# Reshaping a nanobody against the protease Prp

The starting design is a nanobody that sits across helices and strands of Prp, the ribosomal processing cysteine protease from Clostridium. All structures and binding outcomes here are computed predictions, and none comes from an experiment.

Target: MIEAVFNKKSDNLVSVIIKGHAESVEQGYDMVCSAVSAISQSILIGITEVLKLNIKYSLEDGFLSFSLDGIDENDILKCQVLMKTMLLGLKSIEISFSEYIVVKEVEEV

Starting nanobody: QLQLVESGGGLVQAGGSMRLSCAASRNVFILLMGWHRQAPGKQRELVAKIFLRQIDYADSVKGRFTISRDNTKNTVYLQMNSLKVEDTAVYYCAARPGIFGPPYWGQGTQVTVSS

The two are predicted to dock like this:
């Protein structure tokens, strides 16, 4: 199962941790894994390479995290279209594949 | 289809240097790229990885090995300095287009460090 946890602060999405493996099939190709990879990596690239923001992130096998900690409030606001798109995109996957992915939102304060 | 071809391996004396190359058929800047190695009788282990501007190394090679890439040539490099006999292994290039999916592997290149 993949778990995606978004942290919220004052109506802003400020960080995400995605971890696990769907393990929905034995053939090594997994539609849920592919979809989660495509959405999450595209949003991270949007923040780092399109918006040119220098944020902290980590990628490993079955793990992706990033945080908007350390950038100013105006730049955090620029990311909200991307962050909310990611949240809603992953929730759309969760609706169809609830056995393989769960999406959570947690208030930071 | 992504293809990876390693080159640059061979025989080198302990304390020497060697540079490995991994030619990719596609752009590598947006992929998680890595070098792994497998010594006889051991499991394959991560040596170095690069994604966008972030680089990580295994503790055993920090300060001696440097991963880099040339996006104009779709090539990833592993510069290996101060080589030890313990560095003897088959070195594999890996690319991971999806972080939650499986990696693509090259065929490997042998590195042999003689004392």
């Amino acid at each position: 199962m993949i778990e995606a946890v978004f942290n919220k602060k004052s109506d802003n999405l400020v960080s995400v941790i995605i971890k696990g493996h769907a393990e929905s099939v034995e053939q090594g190709y997994d539609m849920v894994c592919s979809a989660v990879s495509a959405i999450s990596q595209s949003i991270l690239i949007g923040i780092t390479e399109v918006l040119k923001l220098n944020i902290k992130y980590s990628l490993e096998d079955g793990f992706l995290s990033f945080s908007l900690d350390g950038i100013d409030e105006n730049d955090i606001l620029k990311c909200q279209v991307l962050m909310k798109t990611m949240l809603l995109g992953l929730k759309s996957i969760e609706i169809s594949f609830s056995e393989y992915i769960v999406v959570k939102e947690v208030e930071e304060v | 289809q992504l293809q990876l071809v390693e080159s640059g391996g061979g025989l080198v004396q302990a304390g020497g240097s060697m540079r490995l190359s991994c030619a990719a058929s596609r752009n590598v800047f947006i992929l998680l790229m890595g070098w792994h190695r497998q010594a006889p009788g051991k499991q394959r282990e991560l040596v170095a990885k690069i994604f966008l501007r972030q680089i990580d190394y295994a503790d055993s090679v920090k300060g001696r090995f440097t991963i880099s890439r040339d996006n104009t040539k779709n090539t990833v490099y592993l510069q290996m300095n101060s080589l030890k006999v313990e560095d003897t292994a088959v070195y594999y290039c890996a690319a991971r287009p999806g972080i939650f999916g499986p990696p693509y592997w090259g065929q490997g290149t042998q590195v042999t460090v003689s004392s």

Numbering runs sequentially along each chain rather than by an antibody scheme. The nanobody's CDR1 and CDR2 loops meet the target helix bearing I45 and E49, and CDR2 also lies along the target strand at Y57 and L59. CDR3 pairs its R96 with target D61 and tucks its I99 and F100 between helix and strands.

## 1. What do P97->L and G98->L do together?

The design ranks about the same, so the start remains the current lead. Binder L98 rests against target S34 and S37, and position 97 keeps its backbone hydrogen bond to target Q41. The added contact brings no net gain.

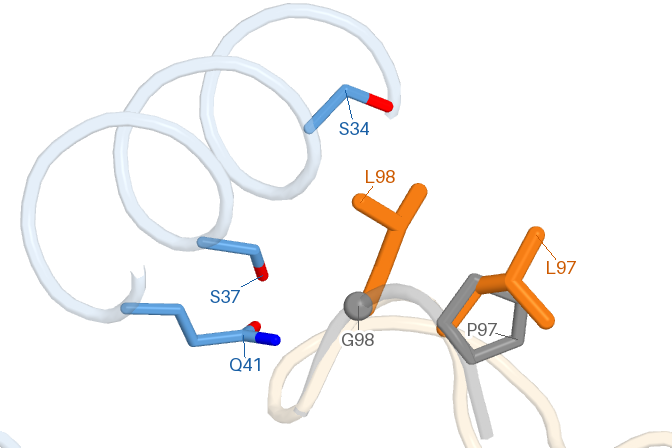
P97->L and G98->L near target S34, S37 and Q41, with old side chains gray, new ones orange and target residues blue. Dashes in these pictures mark polar contacts in a single prediction; the discussion ignores those that don't recur across predictions.

## 2. How does G98->R fare?

It ranks higher and becomes the current lead. Glycine only grazes the target helix, whereas arginine lies against its S34 and S37 and hydrogen-bonds to S34. A long side chain with a polar tip probably suits this serine-lined surface.

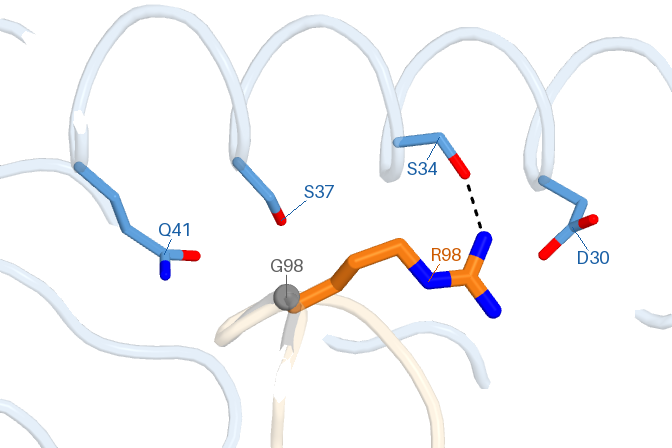
G98->R with target D30, S34, S37 and Q41.

## 3. What happens with R96->K and F100->N?

The result is a far poorer predicted binder, with no reliable placement on the target. In the current lead, R96 forms a salt bridge with target D61, and F100 fills a largely hydrophobic pocket lined by target I18, V36, F63 and L64. Either swap could be responsible.

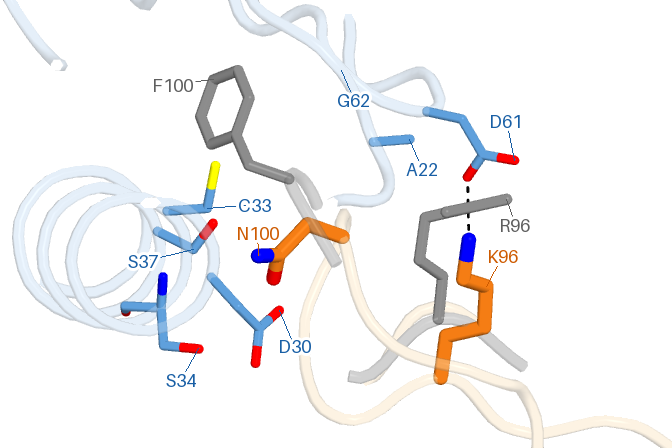
R96->K and F100->N near target C33, S37 and D61.

## 4. What does F51->L do in CDR2?

This step ranks far lower. Leucine still touches target Y57 and L59, but binder K49 loses its bonds to target L59 and E60, and binder L32 also leaves E60. The aromatic ring may hold these neighbours in position along the strand.

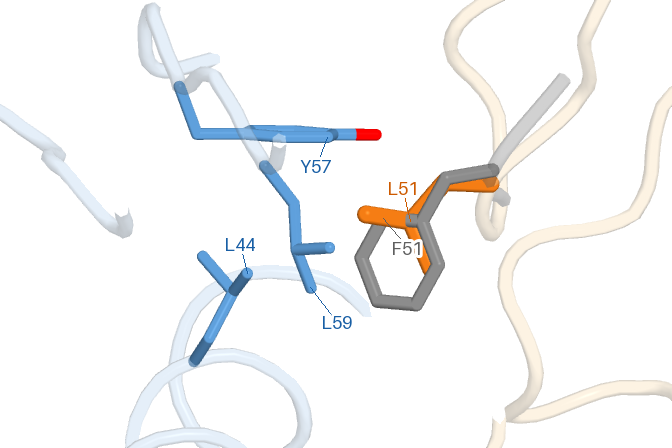
F51->L with target L44, Y57 and L59.

## 5. What if F51->L comes with G101->F?

The pair ranks lower than the current lead. Binder F101 adds contact with target C33 and S34, but binder K49 again loses its hydrogen bond to target L59. The drop is smaller than with F51->L alone, so the new ring may partly compensate.

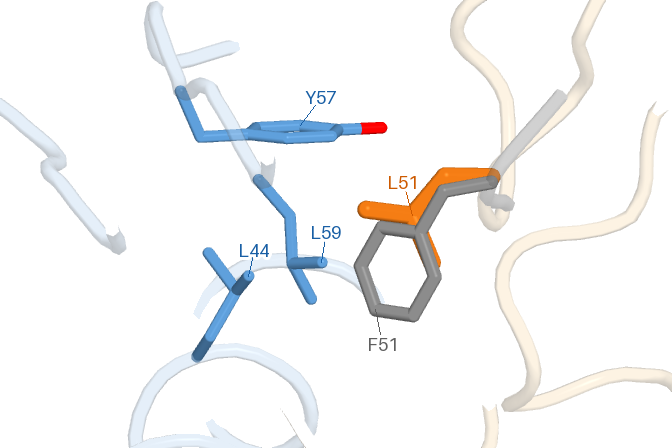
F51->L beside target L44, Y57 and L59.

## 6. How do Q54->V and F100->Y fare?

They rank far lower, and the complex cannot be modelled with confidence. Valine cannot make the glutamine's side-chain hydrogen bond to the backbone of target Y57, while tyrosine's hydroxyl may crowd the pocket. The step does not separate these possibilities.

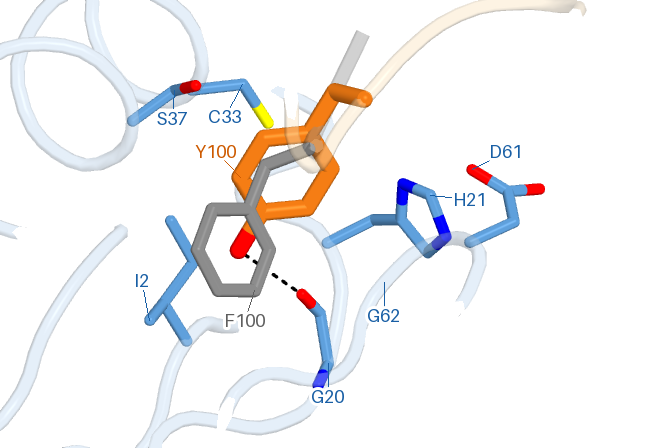
F100->Y near target I2, G20, C33 and S37.

## 7. What comes of R53->N with F100->L?

This is a poorer predicted binder. Binder N53 makes a hydrogen bond to target E49 in place of a salt bridge, and the smaller L100 no longer reaches target I18, K19, F63 or L64. Both losses plausibly contribute.

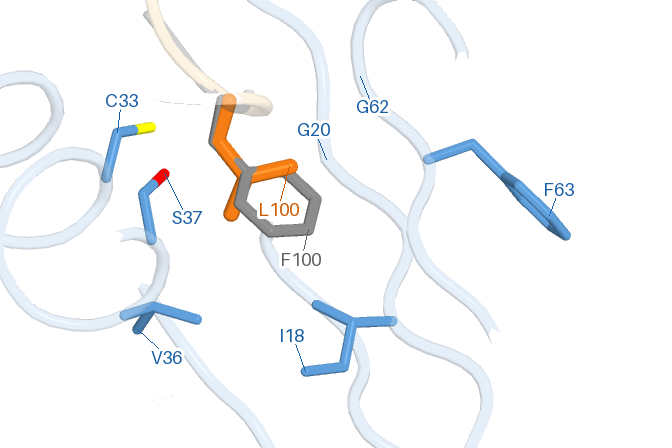
F100->L with target I18, C33, V36 and F63.

## 8. What do L31->T and I99->V change?

The design ranks higher, and both swaps enter the current lead. Binder V99 keeps contact with target Q41, L59 and L64 but gives up S37 and E60. Binder position 31 has no lasting target contact before or after, so the contacts do not explain the gain.

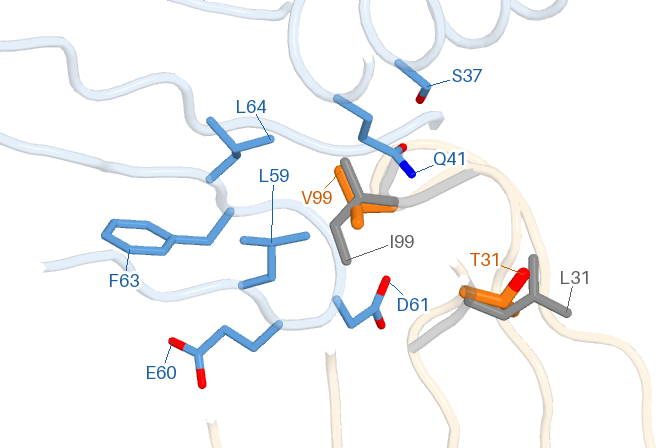
L31->T and I99->V with target Q41, L59, E60 and L64.

## 9. How do F51->W and V99->H fare?

The pair ranks far lower, although both residues touch more of the target. Tryptophan reaches target I45, and histidine hydrogen-bonds to the backbone of target E60 and F63. Extra bulk, or the cost of burying a polar ring, may outweigh these additions.

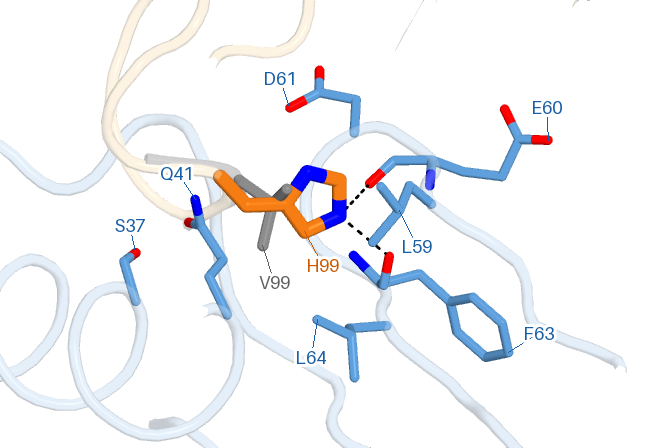
V99->H with target Q41, L59, E60 and F63.

## 10. What happens with L32->Y and R96->K?

They make a far poorer predicted binder. Binder Y32 keeps contact with target L59 but loses E60. Lysine preserves the salt bridge to target D61 without arginine's close packing, and binder F100 loses target I2 and L64. Keeping the charge is apparently not enough in this pairing.

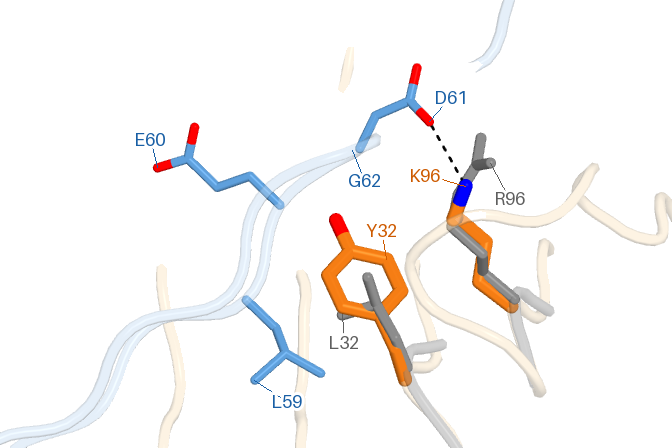
L32->Y and R96->K with target L59, E60, D61 and G62.

## 11. What do F29->L and F51->S do?

The design ranks far lower. Binder position 29 shifts from target E49 to I45, which binder I30 no longer touches. Serine hydrogen-bonds to the backbone of target L59 but leaves L44 and Y57, probably a poor trade for hydrophobic cover, though neither swap is tested alone.

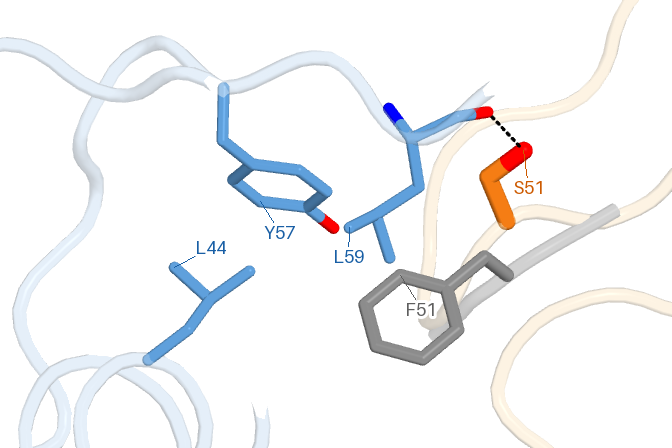
F51->S with target L44, Y57 and L59.

## 12. How does F51->L fare alongside V99->I?

It ranks far lower. Isoleucine regains contact with target E60, while leucine bonds to target Y57 through its backbone but nestles against only L59. Given step 4, the missing ring is the likelier cause.

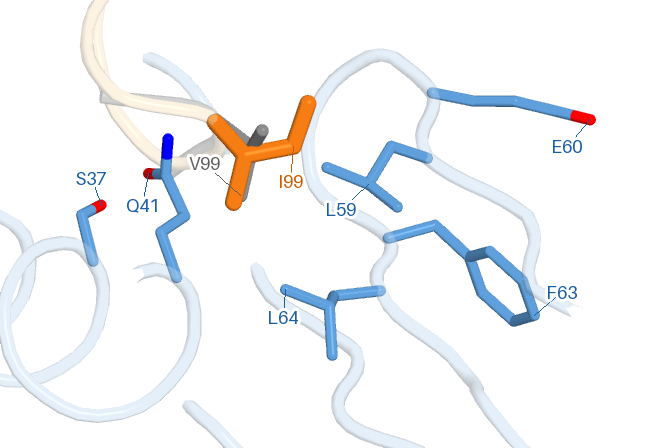
V99->I with target Q41, L59, E60 and L64.

## 13. What comes of I30->L with F100->T?

A far poorer predicted binder results, with no dependable bound arrangement. In the current lead, I30 touches target I45 and F100 fills the pocket. Small, polar threonine seems ill suited to that space, but the CDR1 swap may contribute too.

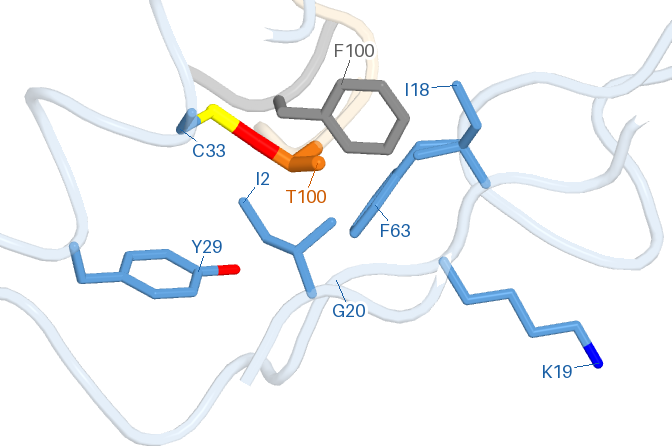
F100->T near target I2, I18, C33 and F63.

## 14. What does V99->Y do?

The swap ranks lower. Tyrosine adds a hydrogen bond to target S40 and leans on target S37 and F63, just where binder F100 loses packing. The adjacent rings may be competing for space.

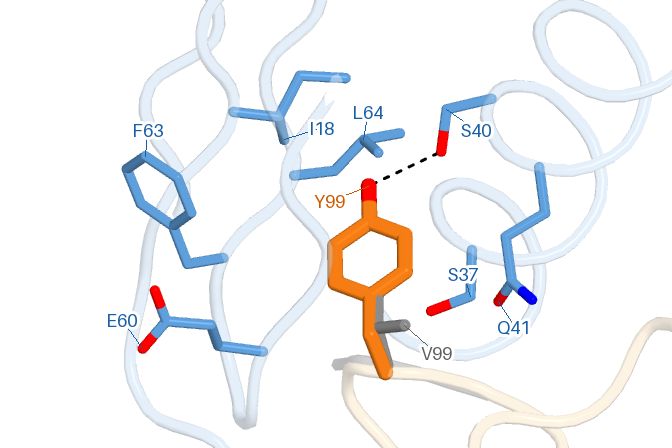
V99->Y with target S37, S40, Q41 and F63.

## 15. How does R98->S fare?

It gives a poorer predicted binder. In the current lead, arginine lies along target S34 and S37, hydrogen-bonds to S34 and forms a salt bridge with target D30. Serine only brushes the helix, suggesting that this position needs reach as well as polarity.

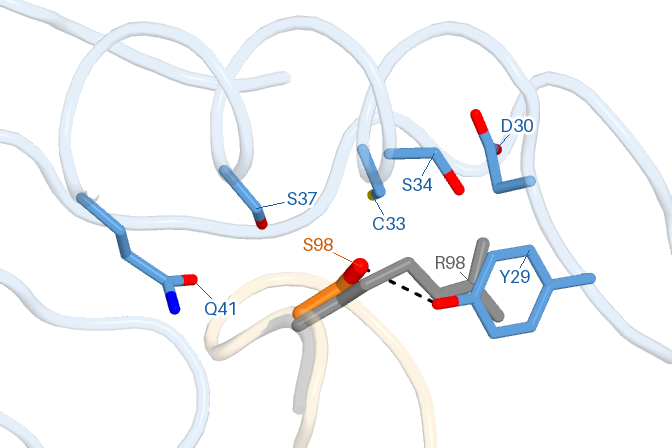
R98->S with target D30, S34, S37 and Q41.

## 16. What happens with I55->P and P103->A?

The pair ranks higher and is carried into the current lead. Neither position holds a steady target contact, but binder F51 and L52 now reach target I45, and F51 gains a backbone hydrogen bond to target Y57. Proline restricts the backbone, so adding one or removing the other may adjust how the loops sit.

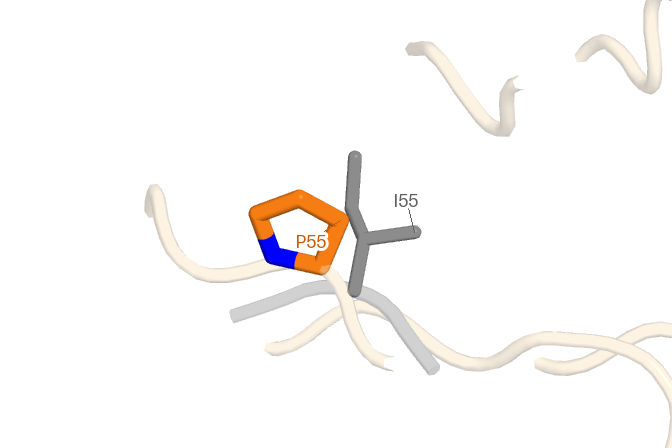
I55->P, with no target residue near enough to be drawn.

## 17. What does F100->N do alone?

It ranks far lower. Asparagine hydrogen-bonds to target S37 and the backbone of target G20, but of the ring's packing partners it keeps only target C33. New polar bonds apparently cannot make up for an underfilled hydrophobic pocket.

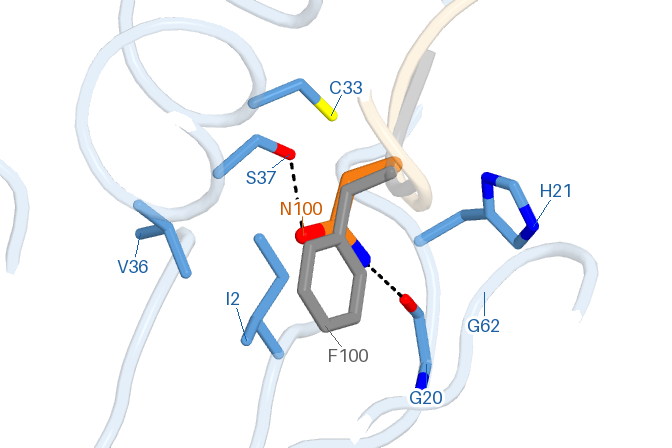
F100->N with target G20, C33, V36 and S37.

## The final design

The design from step 16 is the best overall and a far better predicted binder than the start. It carries L31->T, I55->P, G98->R, I99->V and P103->A, and its interface is modelled with confidence.

Final nanobody: QLQLVESGGGLVQAGGSMRLSCAASRNVFITLMGWHRQAPGKQRELVAKIFLRQPDYADSVKGRFTISRDNTKNTVYLQMNSLKVEDTAVYYCAARPRVFGPAYWGQGTQVTVSS

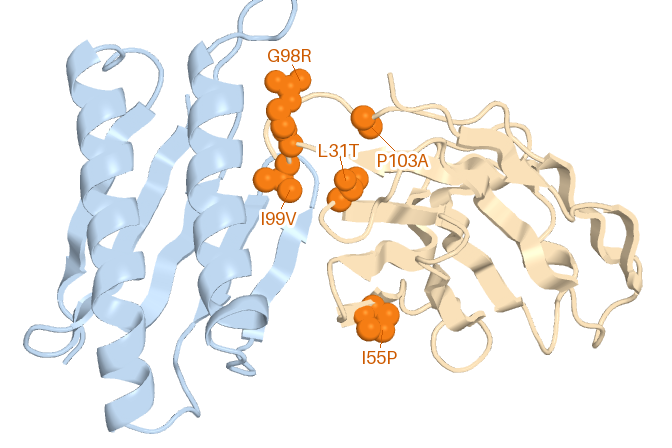
The whole final complex, with the target pale blue, the binder pale orange and side chains that differ from the start as orange spheres.

## What this target wants from a binder

The predictions favor two phenylalanine anchors. Binder F100 fills the pocket around target I18, V36, F63 and L64, while binder F51 covers target L44, I45, Y57 and L59. Every design that replaces either ranks lower, including a single swap at each.

Near the pocket, the predictions favor a compact hydrophobic residue at binder position 99 and a long polar one, arginine, at 98. The best design also keeps salt bridges from binder K49, R53 and R96 to target E60, E49 and D61 respectively, though none of these positions is changed alone. Loop positions that do not touch the target are worth exploring too.

The swaps to avoid, by these predictions, are those that resize either anchor, put a bulky ring at binder position 99, or trade hydrophobic packing for extra hydrogen bonds.